Client: What is the target?

Consultant: It is an Activator of Hsp90 ATPase homologue 1/2-like C-terminal domain-containing protein from Xanthomonadales.

Client: The target sequence is: MARTTLQADLAERQVILTRDFQAPRELVFQAFTDAGALARWWGPHGFNTEIVENQVQAGGRYHFVMRDGEGNAYPVRGQYVEVTPPGRLVMTDDCSCMPPEWLREHAADEMARGEAIVNTSVTTFEDLGDGRTRMRMEITCPNNRLRDGLVKAGMNEGWGESFEKLDAALRTP

The starting binder, a 65-residue minibinder, is: MSELAEAHAMLHFEHMQRLNKLRRIKRAAKEDGNKELEKVVEETQKEARKEWRKLKKLVEEELAQ

Modelled complex:
Amino acid sequence: MARTTLQADLAERQVILTRDFQAPRELVFQAFTDAGALARWWGPHGFNTEIVENQVQAGGRYHFVMRDGEGNAYPVRGQYVEVTPPGRLVMTDDCSCMPPEWLREHAADEMARGEAIVNTSVTTFEDLGDGRTRMRMEITCPNNRLRDGLVKAGMNEGWGESFEKLDAALRTP
Amino acid sequence: MSELAEAHAMLHFEHMQRLNKLRRIKRAAKEDGNKELEKVVEETQKEARKEWRKLKKLVEEELAQ
């Protein structure tokens, strides 16, 4: 039967997230790329997300801002690397939005080398039949310490909450 | 980034993490029917938000100078 709870697995420098959705993969893929849809579901409970930029093509940039209603803003930036509807999406996530002290703790070597501190996600959408989709997101981090830091900061729980919002968005597209 | 701005950014991140954890505990308490825990968490959230709003205002005023 469908996997309606987020499954999170760890691998070398990776977190692998798997979840089933009760919608055809064309609709799920659209929800991952359409600005109107993203604004409805991106971000954990308690956040509203503004889509500032969303150039959905290889090399295109994206910029979202999650807002918590207390005047706090949390930017999320990166690029689309591959956009292959309806089955595959590759994106980067620029971690420079994290606090400098946090970055020094989790990415010191990368910072010393002047490297961009970037996660790369590969998301696939498998058609399960009967209007159902299996989403698998492989998030690769620059190093294991940063991967662990994101997990400790609640990244998996945050994605789980966002995907609950996506369930609701898919019921009322 | 100034020393104040960096410290504020870290406190901002920690505030978000704290509120996210409290929200998850409240949700679990509600699912379990534990009304006492749910109420304590709500009070804790209110105090955390109050403290943060005061700090944020003062830091932002200082940074705007």
């Amino acid at each position: 039967m469908a996997r309606t709870t987020l499954q999170a697995d760890l691998a070398e420098r990776q977190v692998i997230l798997t979840r089933d959705f009760q919608a055809p993969r064309e609709l799920v893929f659209q929800a991952f790329t359409d600005a109107g849809a993203l604004a409805r579901w991106w971000g954990p409970h308690g956040f509203n997300t503004e889509i500032v930029e969303n150039q959905v093509q290889a090399g295109g940039r994206y910029h979202f801002v999650m807002r918590d209603g207390e005047g706090n803003a949390y930017p999320v930036r990166g690029q689309y690397v591959e956009v292959t509807p309806p089955g595959r999406l590759v994106m980067t996530d620029d971690c420079s939005c994290m606090p400098p002290e946090w970055l020094r703790e989790h990415a010191a070597d990368e910072m010393a080398r002047g490297e961009a501190i970037v996660n790369t996600s590969v998301t696939t959408f498998e058609d399960l039949g009967d209007g159902r989709t299996r989403m698998r997101m492989e998030i690769t981090c620059p190093n294991n310490r940063l991967r662990d830091g994101l997990v400790k900061a609640g990244m998996n729980e945050g994605w789980g909450e966002s995907f609950e919002k996506l369930d609701a968005a898919l019921r009322t597209p | 980034m100034s020393e104040l701005a960096e410290a504020h950014a870290m406190l901002h991140f920690e505030h978000m993490q704290r509120l996210n954890k409290l929200r998850r505990i409240k949700r679990a308490a509600k699912e379990d029917g534990n009304k006492e825990l749910e109420k304590v968490v709500e009070e804790t959230q209110k105090e955390a938000r109050k403290e943060w709003r005061k700090l944020k205002k003062l830091v932002e005023e200082e940074l705007a100078q």

Where does it sit?

Consultant: Mainly its first helix lies across a site combining the target's nonpolar Phe47, Tyr74, Met98, Pro99, Pro100, Trp102 and Ala153 with polar residues such as Glu70, Asn72, Arg104 and Glu161. All structures and outcomes here are computed, with no experimental confirmation.

Client: What does the first step, Glu6Trp + Arg24Tyr + Lys56Tyr in the binder, do?

Consultant: It is predicted to bind far worse than the start, our incumbent. Originally, Glu6 forms a salt bridge with target Arg104, Arg24 forms one with target Glu161, and Lys56 grazes the site. The variant has no reliable placement. Replacing those charges with bulky aromatics may be the cost, but the mutations cannot be separated.

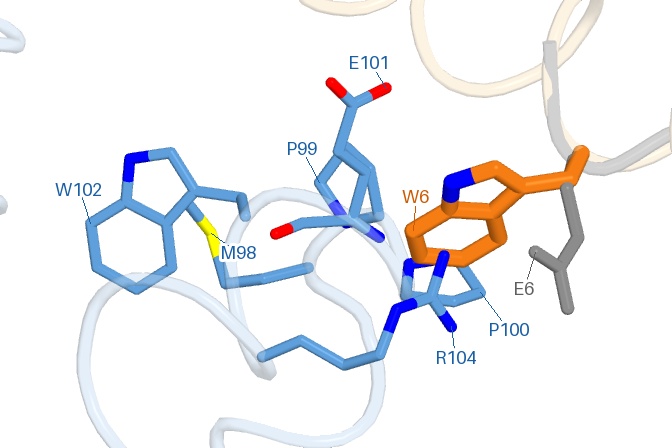
Glu6Trp overlaid on the earlier pose near target Pro100 and Arg104, with the old side chain gray, the new one orange and target residues blue. The close-ups each come from a single predicted structure, whose polar contacts are dashed; the text follows the consensus of the predictions, so the two can differ.

Client: And Ala9Leu + Lys56Ile?

Consultant: This ranks far lower, again without a dependable pose. Ala9 originally brushes target Pro99 and Pro100, and Lys56 brushes target Glu70, Gly71 and Asn72. Such light contacts don't explain the drop.

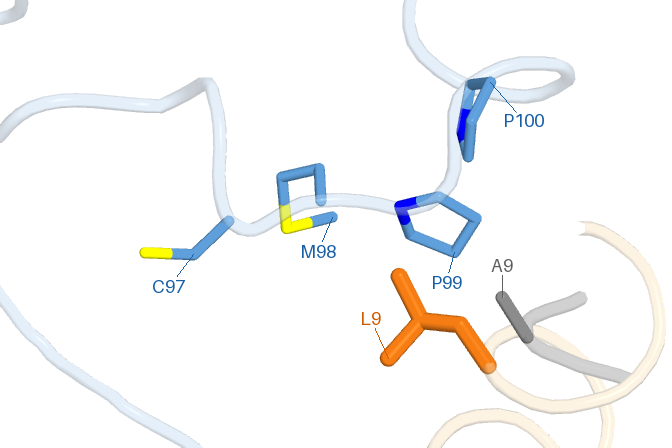
Ala9Leu overlaid on the earlier pose near target Pro99 and Pro100.

Client: What about His12Gln?

Consultant: It is predicted to bind better and becomes the incumbent. In the first helix, His12 hydrogen-bonds to target Asn72 and Tyr74. Glutamine still rests against both but bonds instead to the backbone of target Ala73. Its flexible amide may suit this strand better than a ring does.

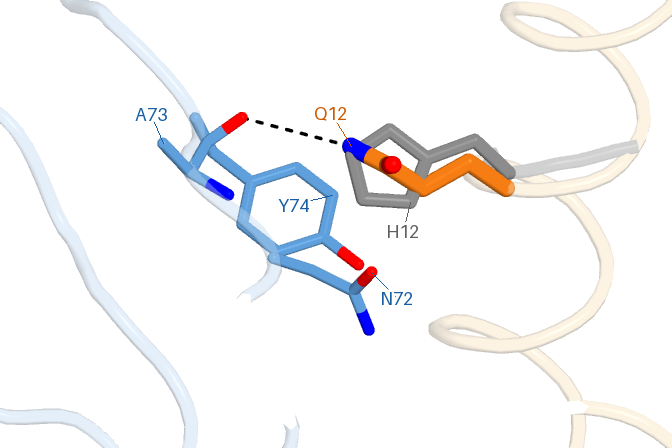
His12Gln beside target Asn72, Ala73 and Tyr74.

Client: How does Ala7Lys + Gln17Val fare?

Consultant: The pair is predicted to stabilize the complex and is carried forward. Ala7 has no lasting contact, whereas lysine reaches target Glu101 for a salt bridge. Valine keeps glutamine's contact with target Ala153, offering a nonpolar partner to its methyl group. Either mutation could be responsible.

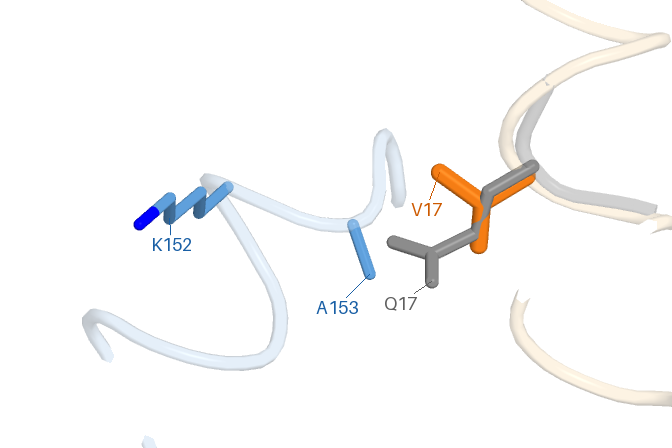
Gln17Val near target Lys152 and Ala153.

Client: And His8Leu + Leu19Gln + Val41Ala?

Consultant: It ranks higher, making it the incumbent. Binder positions 8 and 41 stay off the interface, and 19 only skims target Glu70 before and after. Binder Phe13 gains contact with target Ala153, while binder Lys56 loses a hydrogen bond to the Glu70 backbone. The benefit may be indirect, with no single mutation identifiable as its source.

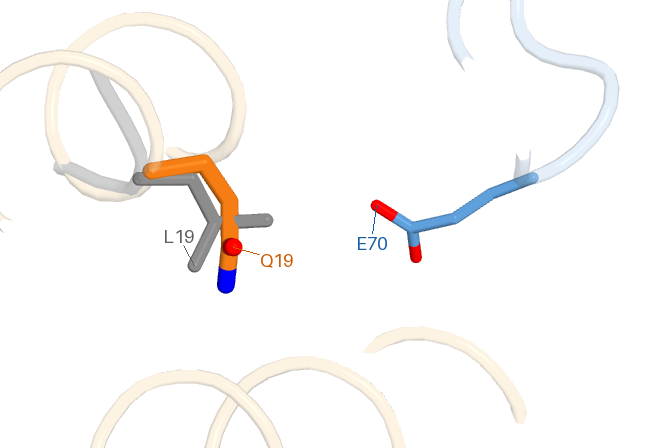
Leu19Gln near target Glu70.

Client: What happens with Ala9Met?

Consultant: The ranking is essentially unchanged, so the incumbent stays. Ala9 now rests on target Pro99, and methionine extends to Pro100. However, binder Met1 loses Pro100 and binder Arg49 loses its salt bridge with target Glu70, so gains and losses may cancel.

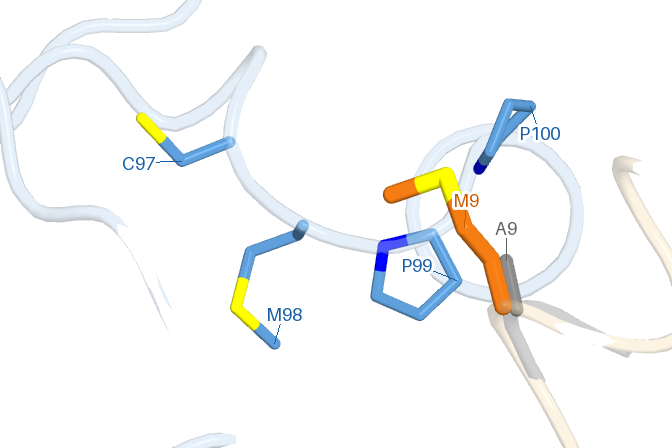
Ala9Met beside target Met98, Pro99 and Pro100.

Client: And Ala9Met + Val59Ala?

Consultant: Predicted binding is about the same, and neither is kept. Methionine meets only target Pro99, as alanine does, and position 59 in the second helix stays off the interface. A new backbone hydrogen bond from binder Gln12 to target Tyr74 brings no evident benefit.

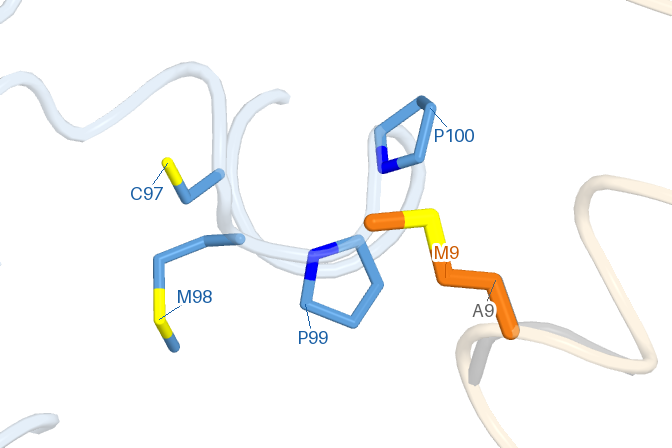
Ala9Met near target Pro99 and Pro100.

Client: What about Ala9Met + Lys30Arg?

Consultant: It ranks level with the incumbent, which remains. Methionine adds target Pro100, while the binder's Met1 contact and Arg49 salt bridge disappear. Position 30 keeps its charge and engages the target in neither form.

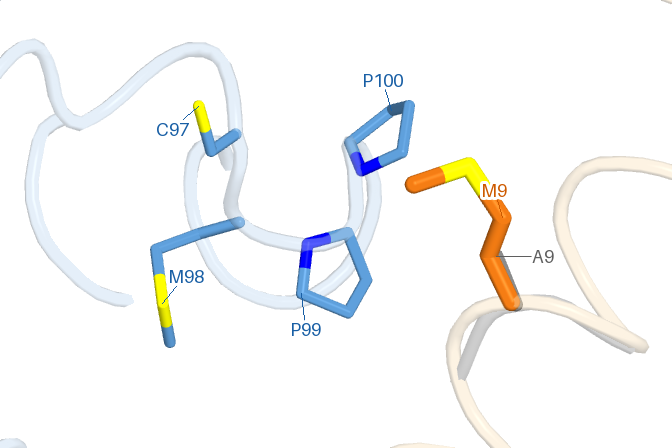
Ala9Met alongside target Cys97 to Pro100.

Client: How about Ala9Met + Val59Ala + Glu62Ala?

Consultant: Predicted stability hardly moves, so these are set aside. Position 9 retains target Pro99, positions 59 and 62 remain outside the interface, and binder Arg49 loses its salt bridge.

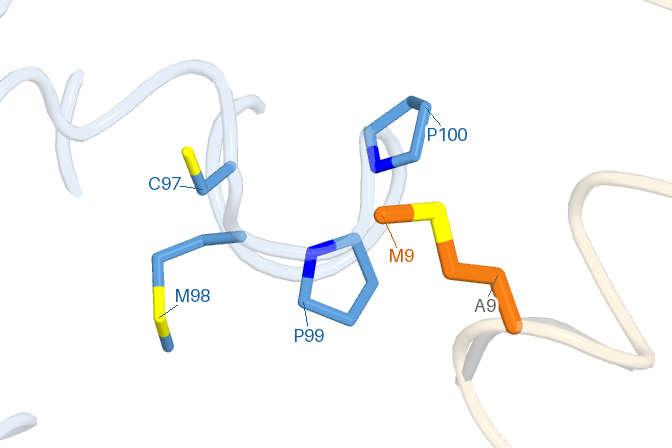
Ala9Met with target Met98 and Pro99 nearby.

Client: And Ala9Met + Glu42Lys?

Consultant: It ties in the ranking and is not adopted. Methionine gains target Pro100 as binder Met1 loses it, apparently just a trade. The charge reversal at 42 involves no target partner.

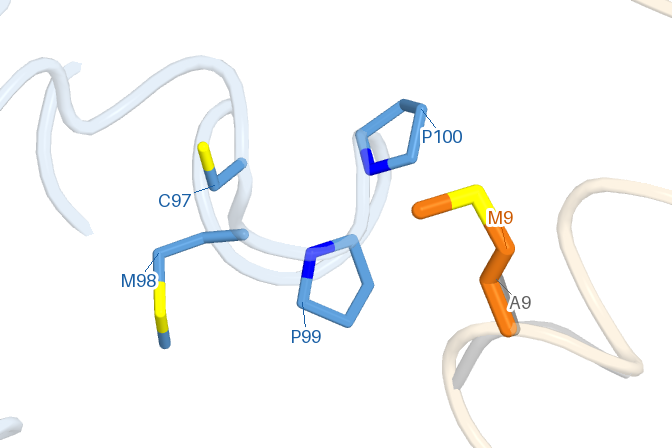
Ala9Met next to target Pro99 and Pro100.

Client: What does Thr44Gln + Val59Ala do?

Consultant: It is predicted to bind similarly, leaving the incumbent in place. Neither second-helix position engages the target before or after. Binder Ala9 loses target Pro99 and binder Arg49 loses its salt bridge, suggesting both contacts are dispensable.

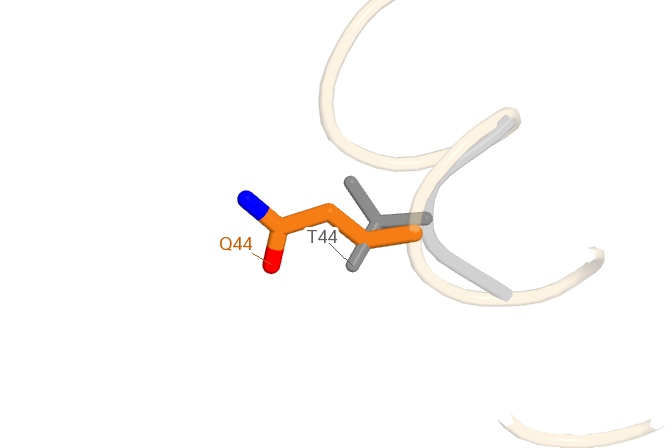
Thr44Gln, with no target residue close enough to draw.

Client: And Ala9Leu + Lys56Arg?

Consultant: This ranks about the same and is not kept. Leucine only grazes target Pro99 and Pro100. Arginine preserves lysine's hydrogen bond to target Asn72 and adds one to the Glu70 backbone. Binder Gln12 gains a backbone bond to target Tyr74, and Met1 loses Pro100. Leucine is thus tolerated here, hinting that Lys56Ile hurt in step two, although the background differs.

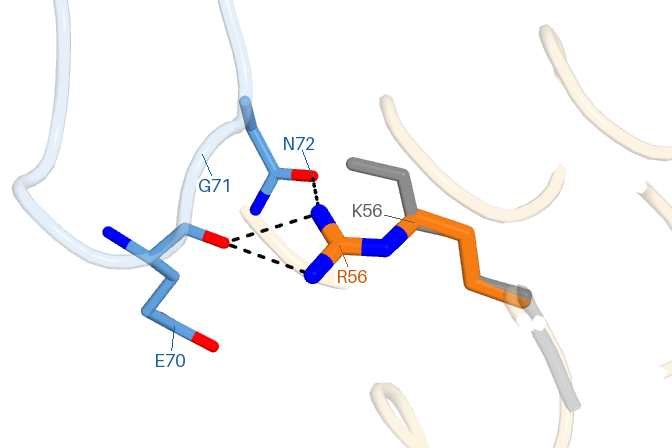
Lys56Arg beside target Glu70, Gly71 and Asn72.

Client: What about Gln19Met + Ala41Val?

Consultant: Predicted binding is little changed, so the incumbent holds. Position 19 still skims target Glu70, and 41 stays clear. Binder Arg27 approaches the like-charged target Arg3, and binder Arg49 loses its salt bridge, without evident cost. Neither Gln19 nor Ala41 looks essential.

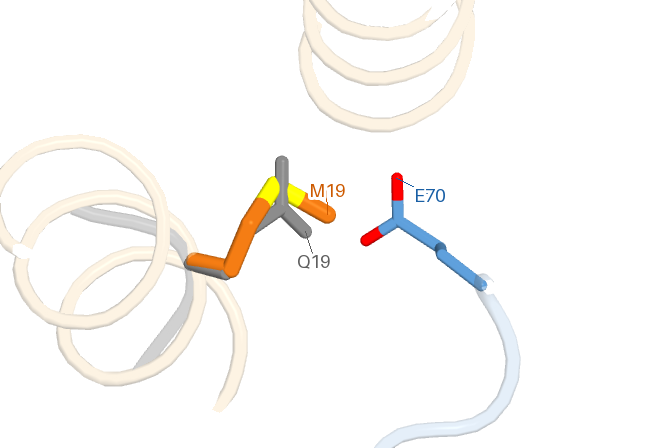
Gln19Met near target Glu70.

Client: And Glu6Arg + Arg24Gly?

Consultant: These are predicted to destabilize the complex and are dropped. Arg6 still touches target Pro100 but cannot pair with the positive Arg104. Gly24 gives up target Glu157 and the Glu161 salt bridge, and glycine tends to weaken helices. Binder Met1, Lys7 and Ala9 also lose contacts, while Lys56 gains a bond to the target's Gly71 backbone. Lost charge pairing is a plausible cause.

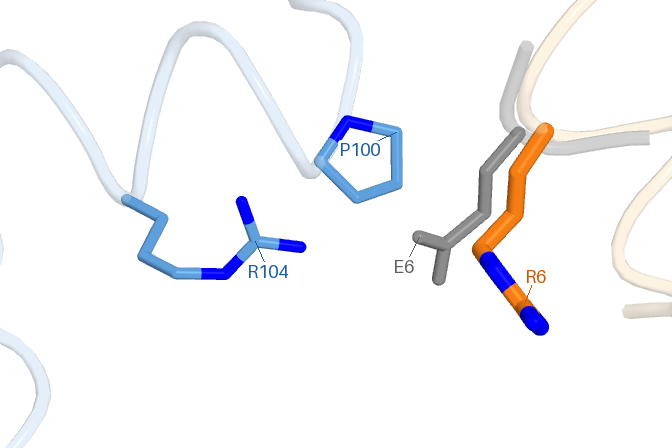
Glu6Arg beside target Pro100 and Arg104.

Client: How does Glu6Ser + Met10Tyr + Arg49His fare?

Consultant: It ranks lower, and the incumbent stays. Serine loses the salt bridge with target Arg104 and scarcely reaches Pro100. Tyrosine keeps methionine's contacts with target Pro99, Glu101 and Trp102, adding a hydrogen bond to Glu105. Histidine replaces the salt bridge to target Glu70 with a hydrogen bond, and binder Ala9 loses Pro99. Every variant replacing Glu6 fares worse, which implicates it, though it never changes alone.

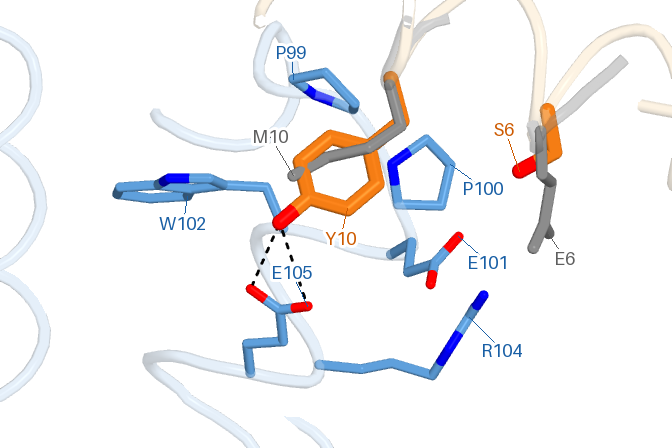
Met10Tyr and Glu6Ser near target Pro100, Trp102, Arg104 and Glu105.

Client: And Glu62Ala?

Consultant: It ranks about equal and is not retained. Neither side chain engages the target from this end of the second helix.

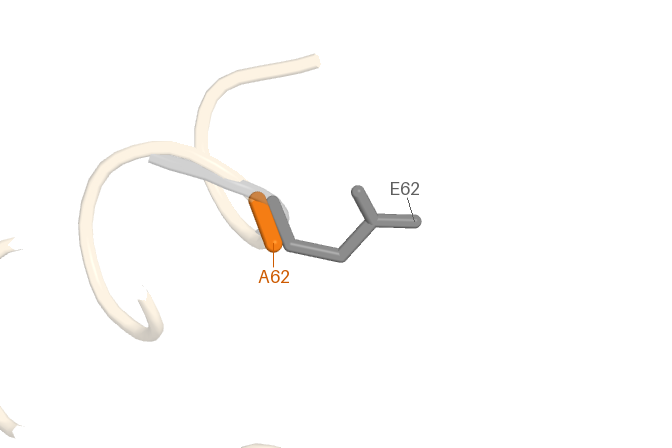
Glu62Ala, with no target residue near enough to show.

Client: Which design is best overall?

Consultant: The incumbent from step five, carrying Ala7Lys + His8Leu + His12Gln + Gln17Val + Leu19Gln + Val41Ala. It is predicted to bind far better than the start, with a confidently modelled interface.

Its sequence is: MSELAEKLAMLQFEHMVRQNKLRRIKRAAKEDGNKELEKVAEETQKEARKEWRKLKKLVEEELAQ

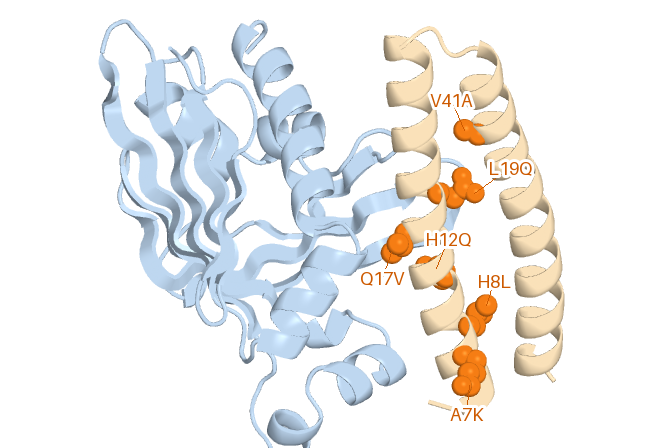
The final complex, with the target pale blue, the binder pale orange and side chains differing from the start as orange spheres.

Client: What does this target want from a binder?

Consultant: The predictions favor a helix with nonpolar side chains at its center. Binder Met10 and Phe13 cover target Pro99 and Trp102, Met16 meets Phe47 and Tyr74, and Val17 meets Ala153, though their individual contributions are untested. Glutamine at binder position 12, bonding to the target's Ala73 backbone, has the clearest support.

Around that center, they favor complementary charges: an acid at binder position 6 for target Arg104, and bases at 7 for Glu101, 23 and 24 for Glu161, and 27 for Glu164. Binder His15, Arg49, Trp52 and Lys56 supply polar contacts to target Glu70 and Asn72, with arginine also tolerated at 56.

Avoid removing the charges at binder positions 6, 24 and 56, bearing in mind that this evidence comes from combined mutations. Enlarging Ala9 brings no predicted gain.